Student: This site on a Dabb family protein mixes greasy side chains with charged ones. How does a binder cover the first kind without stranding the second away from water? I have a 79-residue minibinder to start from.

The target sequence: MIRHVVMFKFRDDADEAQRQAVHDAVATMPEATGVTEAYAIGPDLGLAEGNFDFAVVGDFADQEAYLTYRDHPEHKRIVFDIIRPAITDRAAIQFEIP

The starting binder: SEIAYILLRELVQKLGITDYTPFVEAWQKIKGIKSDEEQKKAYKKMFLEKYPKGKEYEDLLREVLKHASMKEIFALFEA

Tutor: We can compare substitutions in the binder, step by step, with the best design so far. All structures and outcomes here are computed, with no experimental confirmation.

Student: Take leucine 8 to valine, arginine 9 to isoleucine and glutamate 78 to tyrosine. Leu8 and Arg9, in the first helix, rest on the target's Phe80, while Glu78, in the tail, grazes its Lys76, Val79 and Arg90. Would this help or hurt?

Tutor: It is predicted to hurt badly, leaving no reliable pose. Shorter, branched residues may cover the target's Phe80 poorly, but any of the three could be responsible.

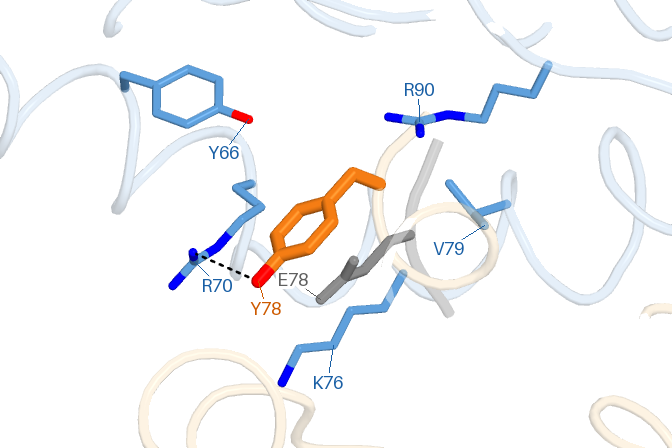
Glutamate 78 to tyrosine near the target's Lys76, Val79 and Arg90, with the old side chain gray, the new one orange and target residues blue. These views use one predicted model apiece and draw its polar contacts as dashes; only those that persist from model to model count as bonds in the text.

Student: What is the impact of tyrosine 20 to arginine and leucine 76 to arginine? Tyr20, in the second helix, lies against the target's Lys76, Arg77, Phe80 and Asp81, hydrogen bonding to the last. Leu76, in the fifth helix, touches that same Phe80.

Tutor: Predicted binding strength drops sharply, and the pose is uncertain. Positive charges probably make poor substitutes for nonpolar surface beside the target's lysine and arginines.

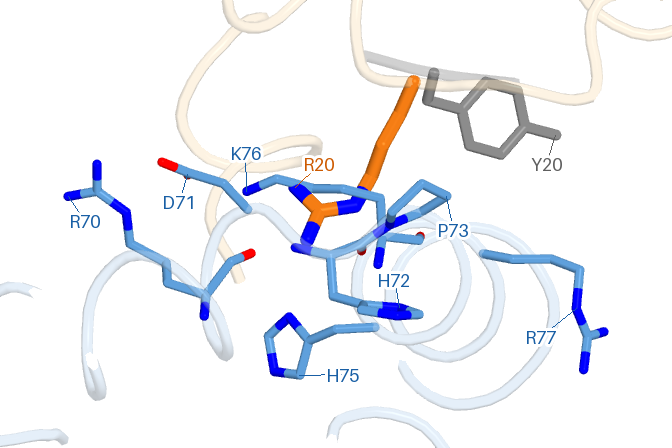
Tyrosine 20 to arginine, overlaid on the earlier pose, near the target's Pro73, Lys76 and Arg77.

Student: Imagine aspartate 19 to leucine and leucine 76 to tryptophan. The loop residue Asp19 brushes the target's Pro73, and Leu76 meets its Phe80. How would affinity compare?

Tutor: Expected affinity is far lower, with no dependable placement. Tryptophan may be too bulky, or the loop may need its aspartate.

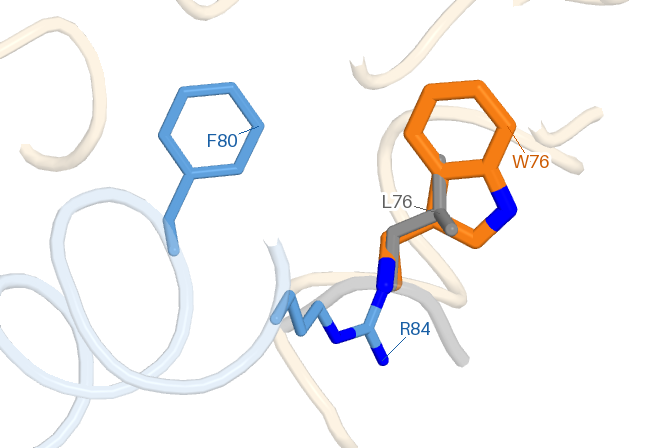
Leucine 76 to tryptophan beside the target's Phe80 and Arg84.

Student: Do tyrosine 5 to phenylalanine and glutamate 78 to isoleucine favor binding? Tyr5 lies on the target's Phe80, Arg84 and Pro85 and hydrogen bonds to the Phe80 backbone. Glu78 makes only glancing contact.

Tutor: The prediction is about level, so the starting design stays. Phe5 keeps the packing without the hydrogen bond, while Ile78 touches the target's Arg70 and bonds through its backbone to Arg84. Losses and gains may cancel.

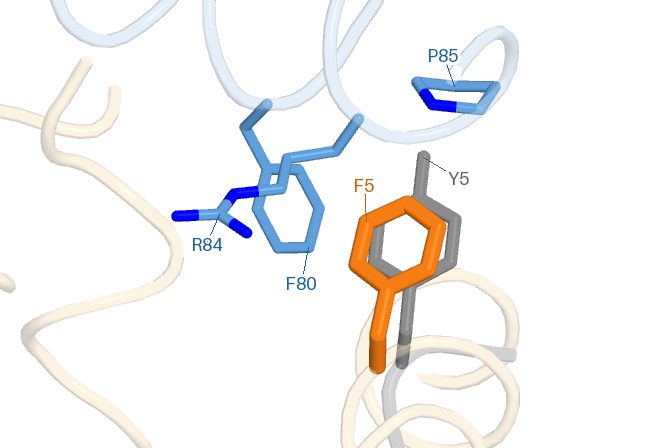
Tyrosine 5 to phenylalanine against the target's Phe80, Arg84 and Pro85.

Student: Is binding lost with glutamate 2 to histidine, leucine 76 to glutamate and alanine 79 to lysine? Glu2 pairs with the target's Arg11, Leu76 touches its Phe80, and the backbone of the terminal Ala79 bonds to its Arg90.

Tutor: Yes, predicted binding declines. His2 makes no lasting contact, Glu76 trades the target's Phe80 for a salt bridge with Arg84, and Lys79 lies on its His75 and Val79. The new ion pair apparently cannot repay what is lost.

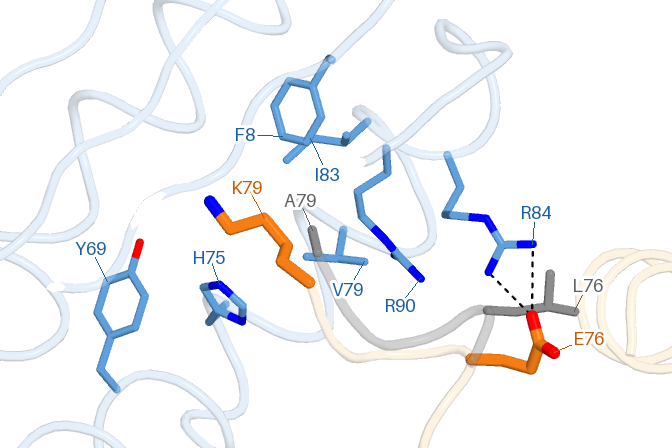
Alanine 79 to lysine and leucine 76 to glutamate, near the target's His75, Val79 and Arg84.

Student: Would leucine 76 to methionine and alanine 79 to isoleucine help or hurt? Again, the old residues meet the target's Phe80 and Arg90, respectively.

Tutor: They are predicted to help, and both carry forward. Met76 stays on the target's Phe80, while Ile79 reaches its Phe8, Val79, Ile83 and Arg90. Burying that largely greasy patch is a plausible reason, though methionine may contribute too.

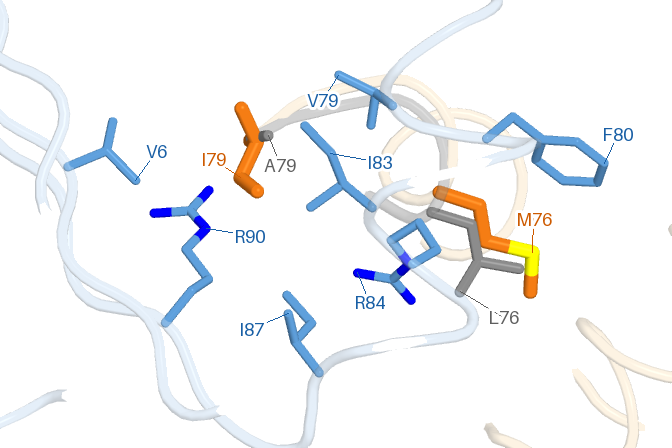
Alanine 79 to isoleucine and leucine 76 to methionine, by the target's Val79, Phe80, Ile83 and Arg90.

Student: What is the impact of leucine 8 to glutamine and methionine 76 to glutamate? Both old residues lean on the target's Phe80.

Tutor: Modelled binding strength decreases. Both replacements still touch that ring, and Glu76 pairs with the target's Arg84, but polar groups probably give an aromatic ring poorer cover.

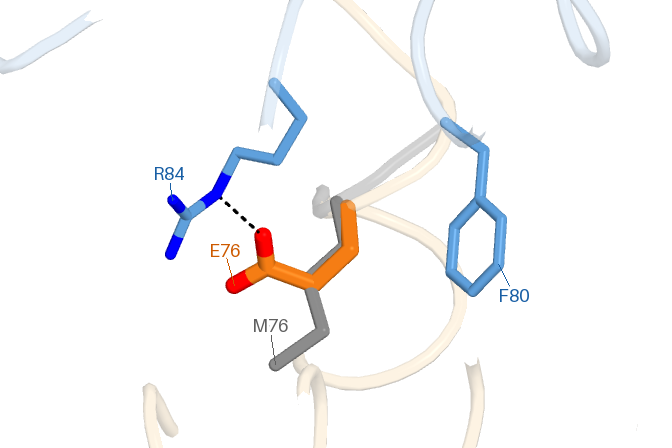
Methionine 76 to glutamate beside the target's Phe80 and Arg84.

Student: Imagine glutamate 2 to tryptophan and valine 12 to alanine. Glu2 now has no stable partner, and Val12 just skims the target's Phe80. How would affinity compare?

Tutor: Predicted affinity is roughly unchanged, and neither is kept. Trp2 settles on the target's Arg11 and Pro85, while Ala12 has no lasting contact. Extra packing here may be worth little, or be offset by losing valine.

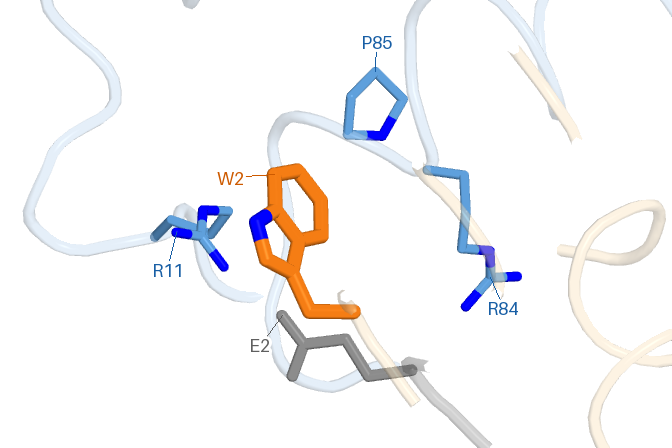
Glutamate 2 to tryptophan near the target's Arg11, Arg84 and Pro85.

Student: Do arginine 9 to methionine, aspartate 19 to serine and phenylalanine 77 to lysine favor binding? Arg9 lies on the target's Phe80 and Pro85, and Asp19 brushes its Pro73. Phe77 touches its Lys76 and Phe80, with a backbone bond to that lysine.

Tutor: The prediction strongly disfavors them and offers no trustworthy pose. One suspect is Lys77, which swaps a ring for a positive charge near the target's Lys76.

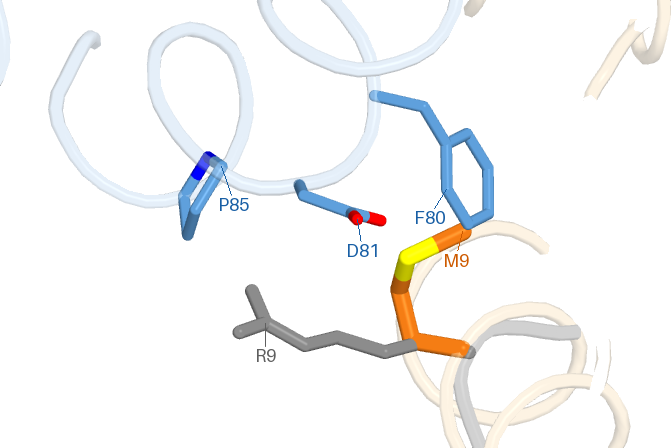
Arginine 9 to methionine, overlaid on the earlier pose, near the target's Phe80, Asp81 and Pro85.

Student: Is binding lost with glutamate 2 to arginine, arginine 9 to lysine and serine 35 to aspartate? Of these, only Arg9 has steady contacts, with the target's Phe80 and Pro85.

Tutor: No, predicted binding improves, and all three are kept. Lys9 holds the target's Phe80 and forms a salt bridge with its Asp81, which may explain the gain. Arg2 sits near a like charge, the target's Arg11, and Asp35 stays off the interface.

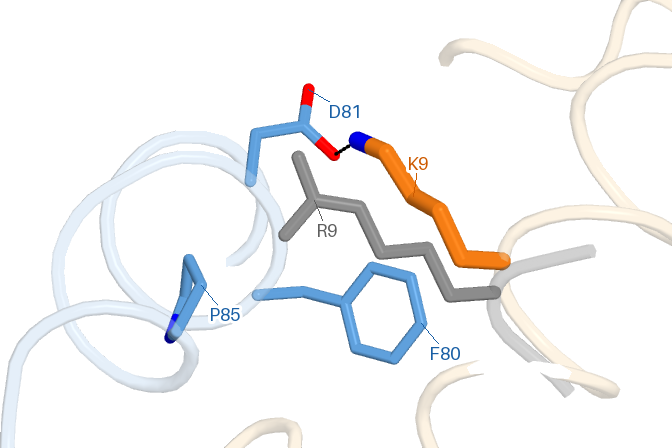
Arginine 9 to lysine beside the target's Phe80, Asp81 and Pro85.

Student: Would leucine 8 to valine and isoleucine 79 to tryptophan help or hurt? Leu8 touches the target's Phe80, and Ile79 its Val79, Ile83 and Arg90.

Tutor: They hurt greatly in the prediction. Val8 retains its contact and Trp79 extends to the target's Val6, Phe8, Arg84 and Ile87, but the binder's Phe77 loses its backbone bond. The large ring may displace the tail, or valine may be too short. Touching more residues does not guarantee a better fit.

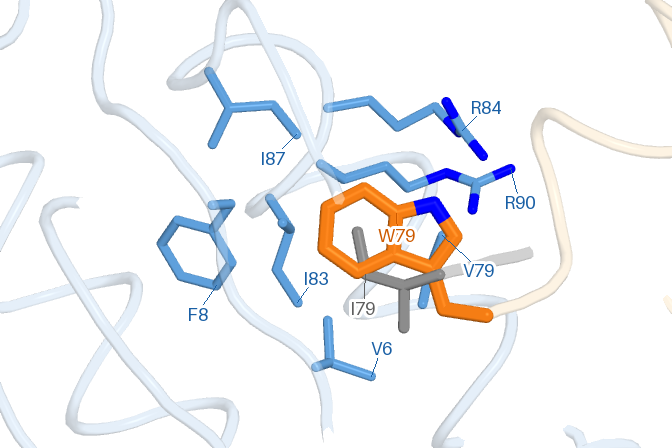
Isoleucine 79 to tryptophan among the target's Val6, Phe8, Val79, Ile83 and Arg90.

Student: What is the impact of tryptophan 27 to lysine and alanine 75 to glycine? Trp27 has no regular contact, and Ala75 bonds through its backbone to the target's Arg84.

Tutor: Computed binding strength increases, so both carry forward. Gly75 keeps that bond, and Lys27 approaches the target's similarly charged Arg70, which hardly explains a gain. The binder may settle differently, since Tyr5, Val24 and Phe77 pick up packing on the target's Arg84, Asp71 and Lys76, respectively.

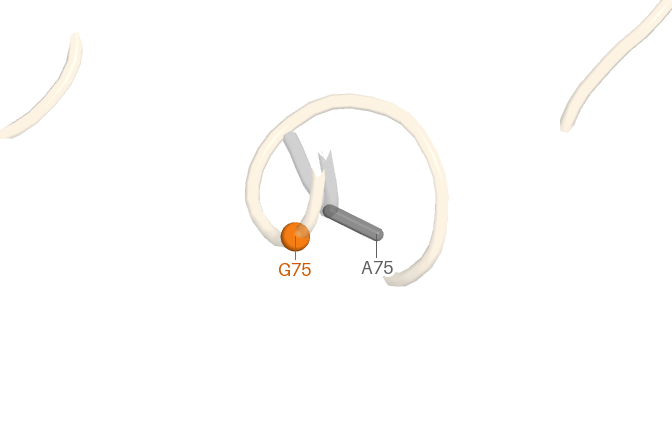
Alanine 75 to glycine, with no target residue near enough to draw.

Student: Imagine leucine 8 to isoleucine and methionine 76 to leucine, both at the target's Phe80. How would affinity compare?

Tutor: Expected affinity is lower. Both still touch the ring, but the binder's Glu78 loses a salt bridge to the target's Lys76, and Arg2 stops packing on its Arg11. Shape seems to matter as well as greasiness.

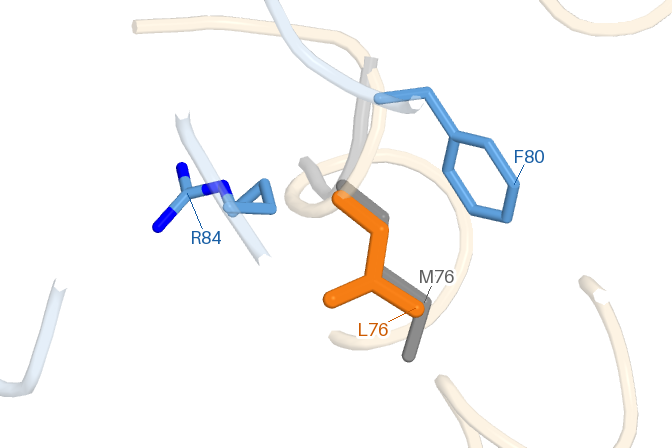
Methionine 76 to leucine beside the target's Phe80 and Arg84.

Student: Do lysine 27 to proline and isoleucine 79 to valine favor binding? Lys27 is near the target's Arg70. Ile79 lies on its Val79, Ile83 and Arg90, with a backbone bond to that arginine.

Tutor: The prediction disfavors them. The new valine retains only the target's Val79, suggesting it underfills the patch. Pro27 has no steady contact and may distort the second helix.

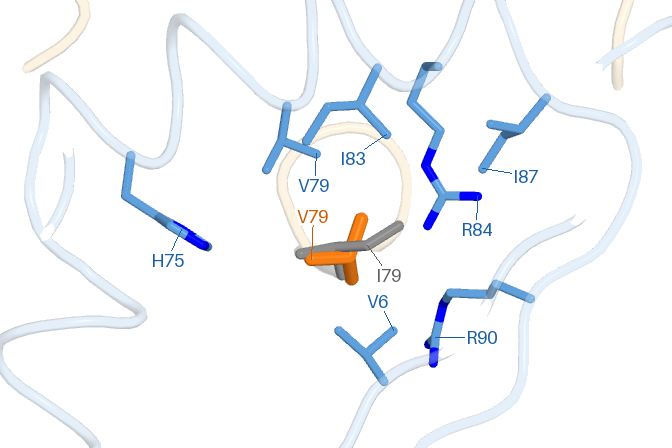
Isoleucine 79 to valine near the target's Val79, Ile83 and Arg90.

Student: Is binding lost with lysine 34 to glutamate and methionine 76 to phenylalanine? Lys34 is in a loop with no firm target contact, and Met76 meets the target's Phe80.

Tutor: Yes, predicted binding falls steeply, with no convincing pose. As with tryptophan, a rigid ring may not fit at 76, although the charge reversal could also matter.

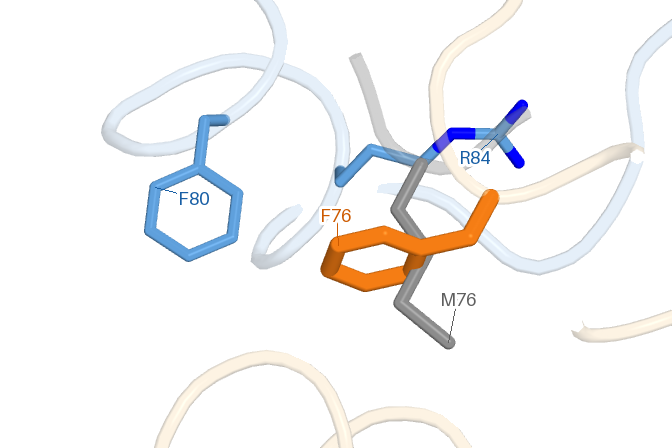
Methionine 76 to phenylalanine beside the target's Phe80 and Arg84.

Student: Would valine 24 to tyrosine and isoleucine 79 to asparagine help or hurt? Val24 rests on the target's Asp71 and Lys76, and Ile79 on its Val79, Ile83 and Arg90.

Tutor: They are predicted to hurt severely. Tyr24 keeps the same partners. Asn79 makes backbone bonds to the target's Arg84 and Arg90 but abandons its Val79 and Ile83, and the binder's Phe77 and Glu78 lose their backbone bonds. A polar residue probably anchors the tail poorly.

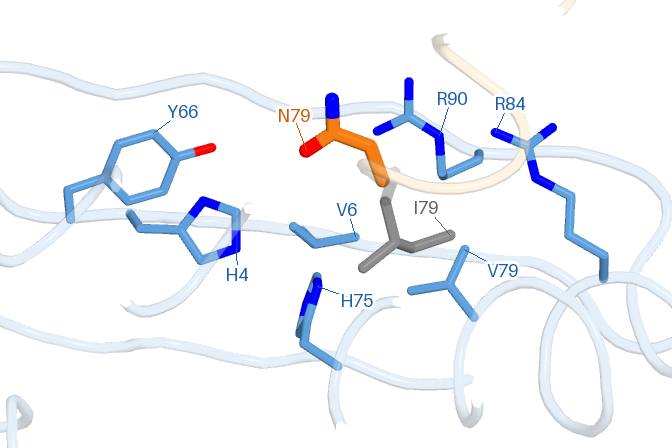
Isoleucine 79 to asparagine near the target's Val79, Arg84 and Arg90.

Student: What is the impact of valine 24 to serine, glutamine 28 to alanine and aspartate 35 to serine? Only Val24 has regular contacts, with the target's Asp71 and Lys76.

Tutor: Predicted binding strength increases, and all three are kept. Ser24 hydrogen bonds to both partners, and the binder's Thr21 gains the target's Pro73. A small hydroxyl probably suits this charged spot, though Ala28 and Ser35 could act indirectly.

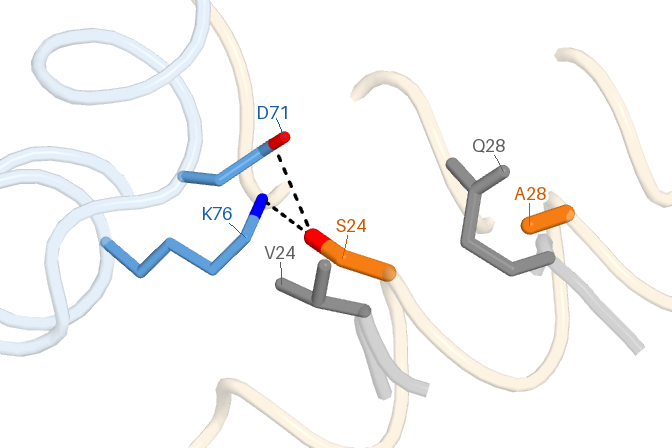
Valine 24 to serine and glutamine 28 to alanine, with the target's Asp71 and Lys76.

Student: Imagine arginine 2 to leucine, tyrosine 5 to phenylalanine and phenylalanine 77 to leucine. Arg2 touches the target's Arg11, Tyr5 its Phe80, Arg84 and Pro85, and Phe77 its Lys76 and Phe80. How would affinity compare?

Tutor: Modelled affinity is much lower. Leu2 disengages, Phe5 and Leu77 keep their packing but lose hydrogen bonds, and Ser24 releases the target's Asp71. Phe5 appeared earlier without a net cost, so suspicion leans toward the other substitutions or the combination.

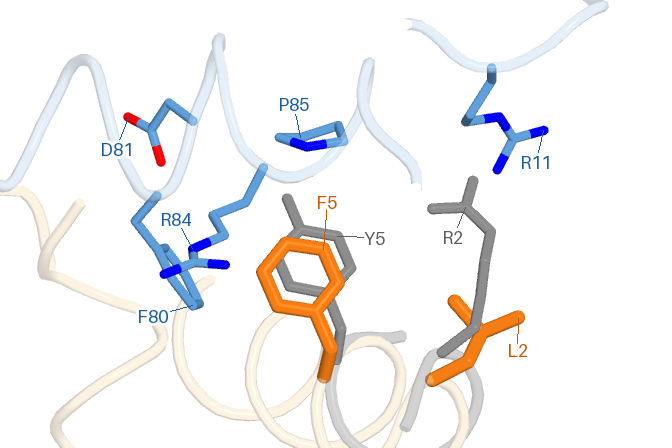
Tyrosine 5 to phenylalanine and arginine 2 to leucine, near the target's Arg11, Phe80 and Pro85.

Student: Do leucine 8 to isoleucine, lysine 27 to glutamate and methionine 76 to arginine favor binding? Leu8 and Met76 touch the target's Phe80, and Lys27 neighbors its Arg70.

Tutor: The prediction strongly disfavors them, and no pose is credible. Glu27 might complement the target's Arg70, but Arg76 would put positive charge near its Arg84, possibly outweighing any benefit.

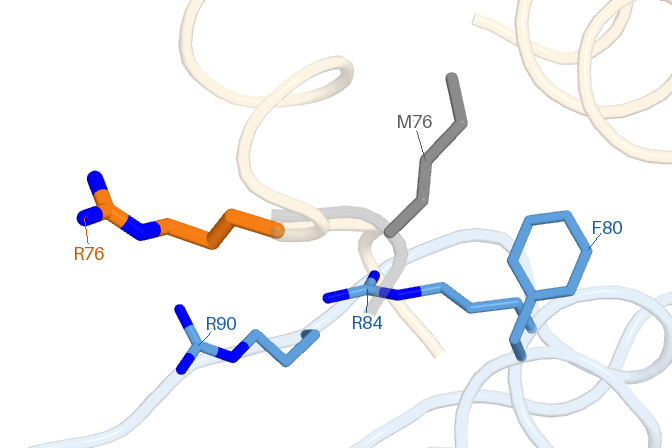
Methionine 76 to arginine, overlaid on the earlier pose, near the target's Phe80, Arg84 and Arg90.

Student: Which design comes out best?

Tutor: The one from the step that introduces Ser24. It has a confidently modelled interface and is predicted to bind far better than the start.

Its sequence: SRIAYILLKELVQKLGITDYTPFSEAKAKIKGIKSDEEQKKAYKKMFLEKYPKGKEYEDLLREVLKHASMKEIFGMFEI

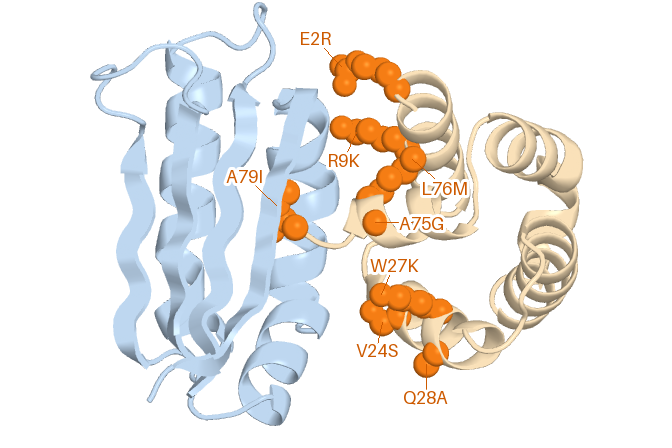
The final complex, with the target pale blue, the binder pale orange and side chains that differ from the start as orange spheres.

Student: So what does this target want?

Tutor: The predictions favor surrounding the target's Phe80 with the binder's Tyr5, Leu8, Lys9, Tyr20, Met76 and Phe77. That means aromatic rings at 5, 20 and 77, leucine at 8, a long basic side chain at 9 and flexible methionine at 76. They also favor isoleucine at 79 against the target's Val79 and Ile83, serine at 24 between its Asp71 and Lys76, and backbone bonds from the binder's last residues to its Lys76, Arg84 and Arg90.

They discourage charges or rings at 76, replacing Leu8, and smaller, bulkier or polar substitutes for Ile79. Since every step combines substitutions, each single preference remains an inference.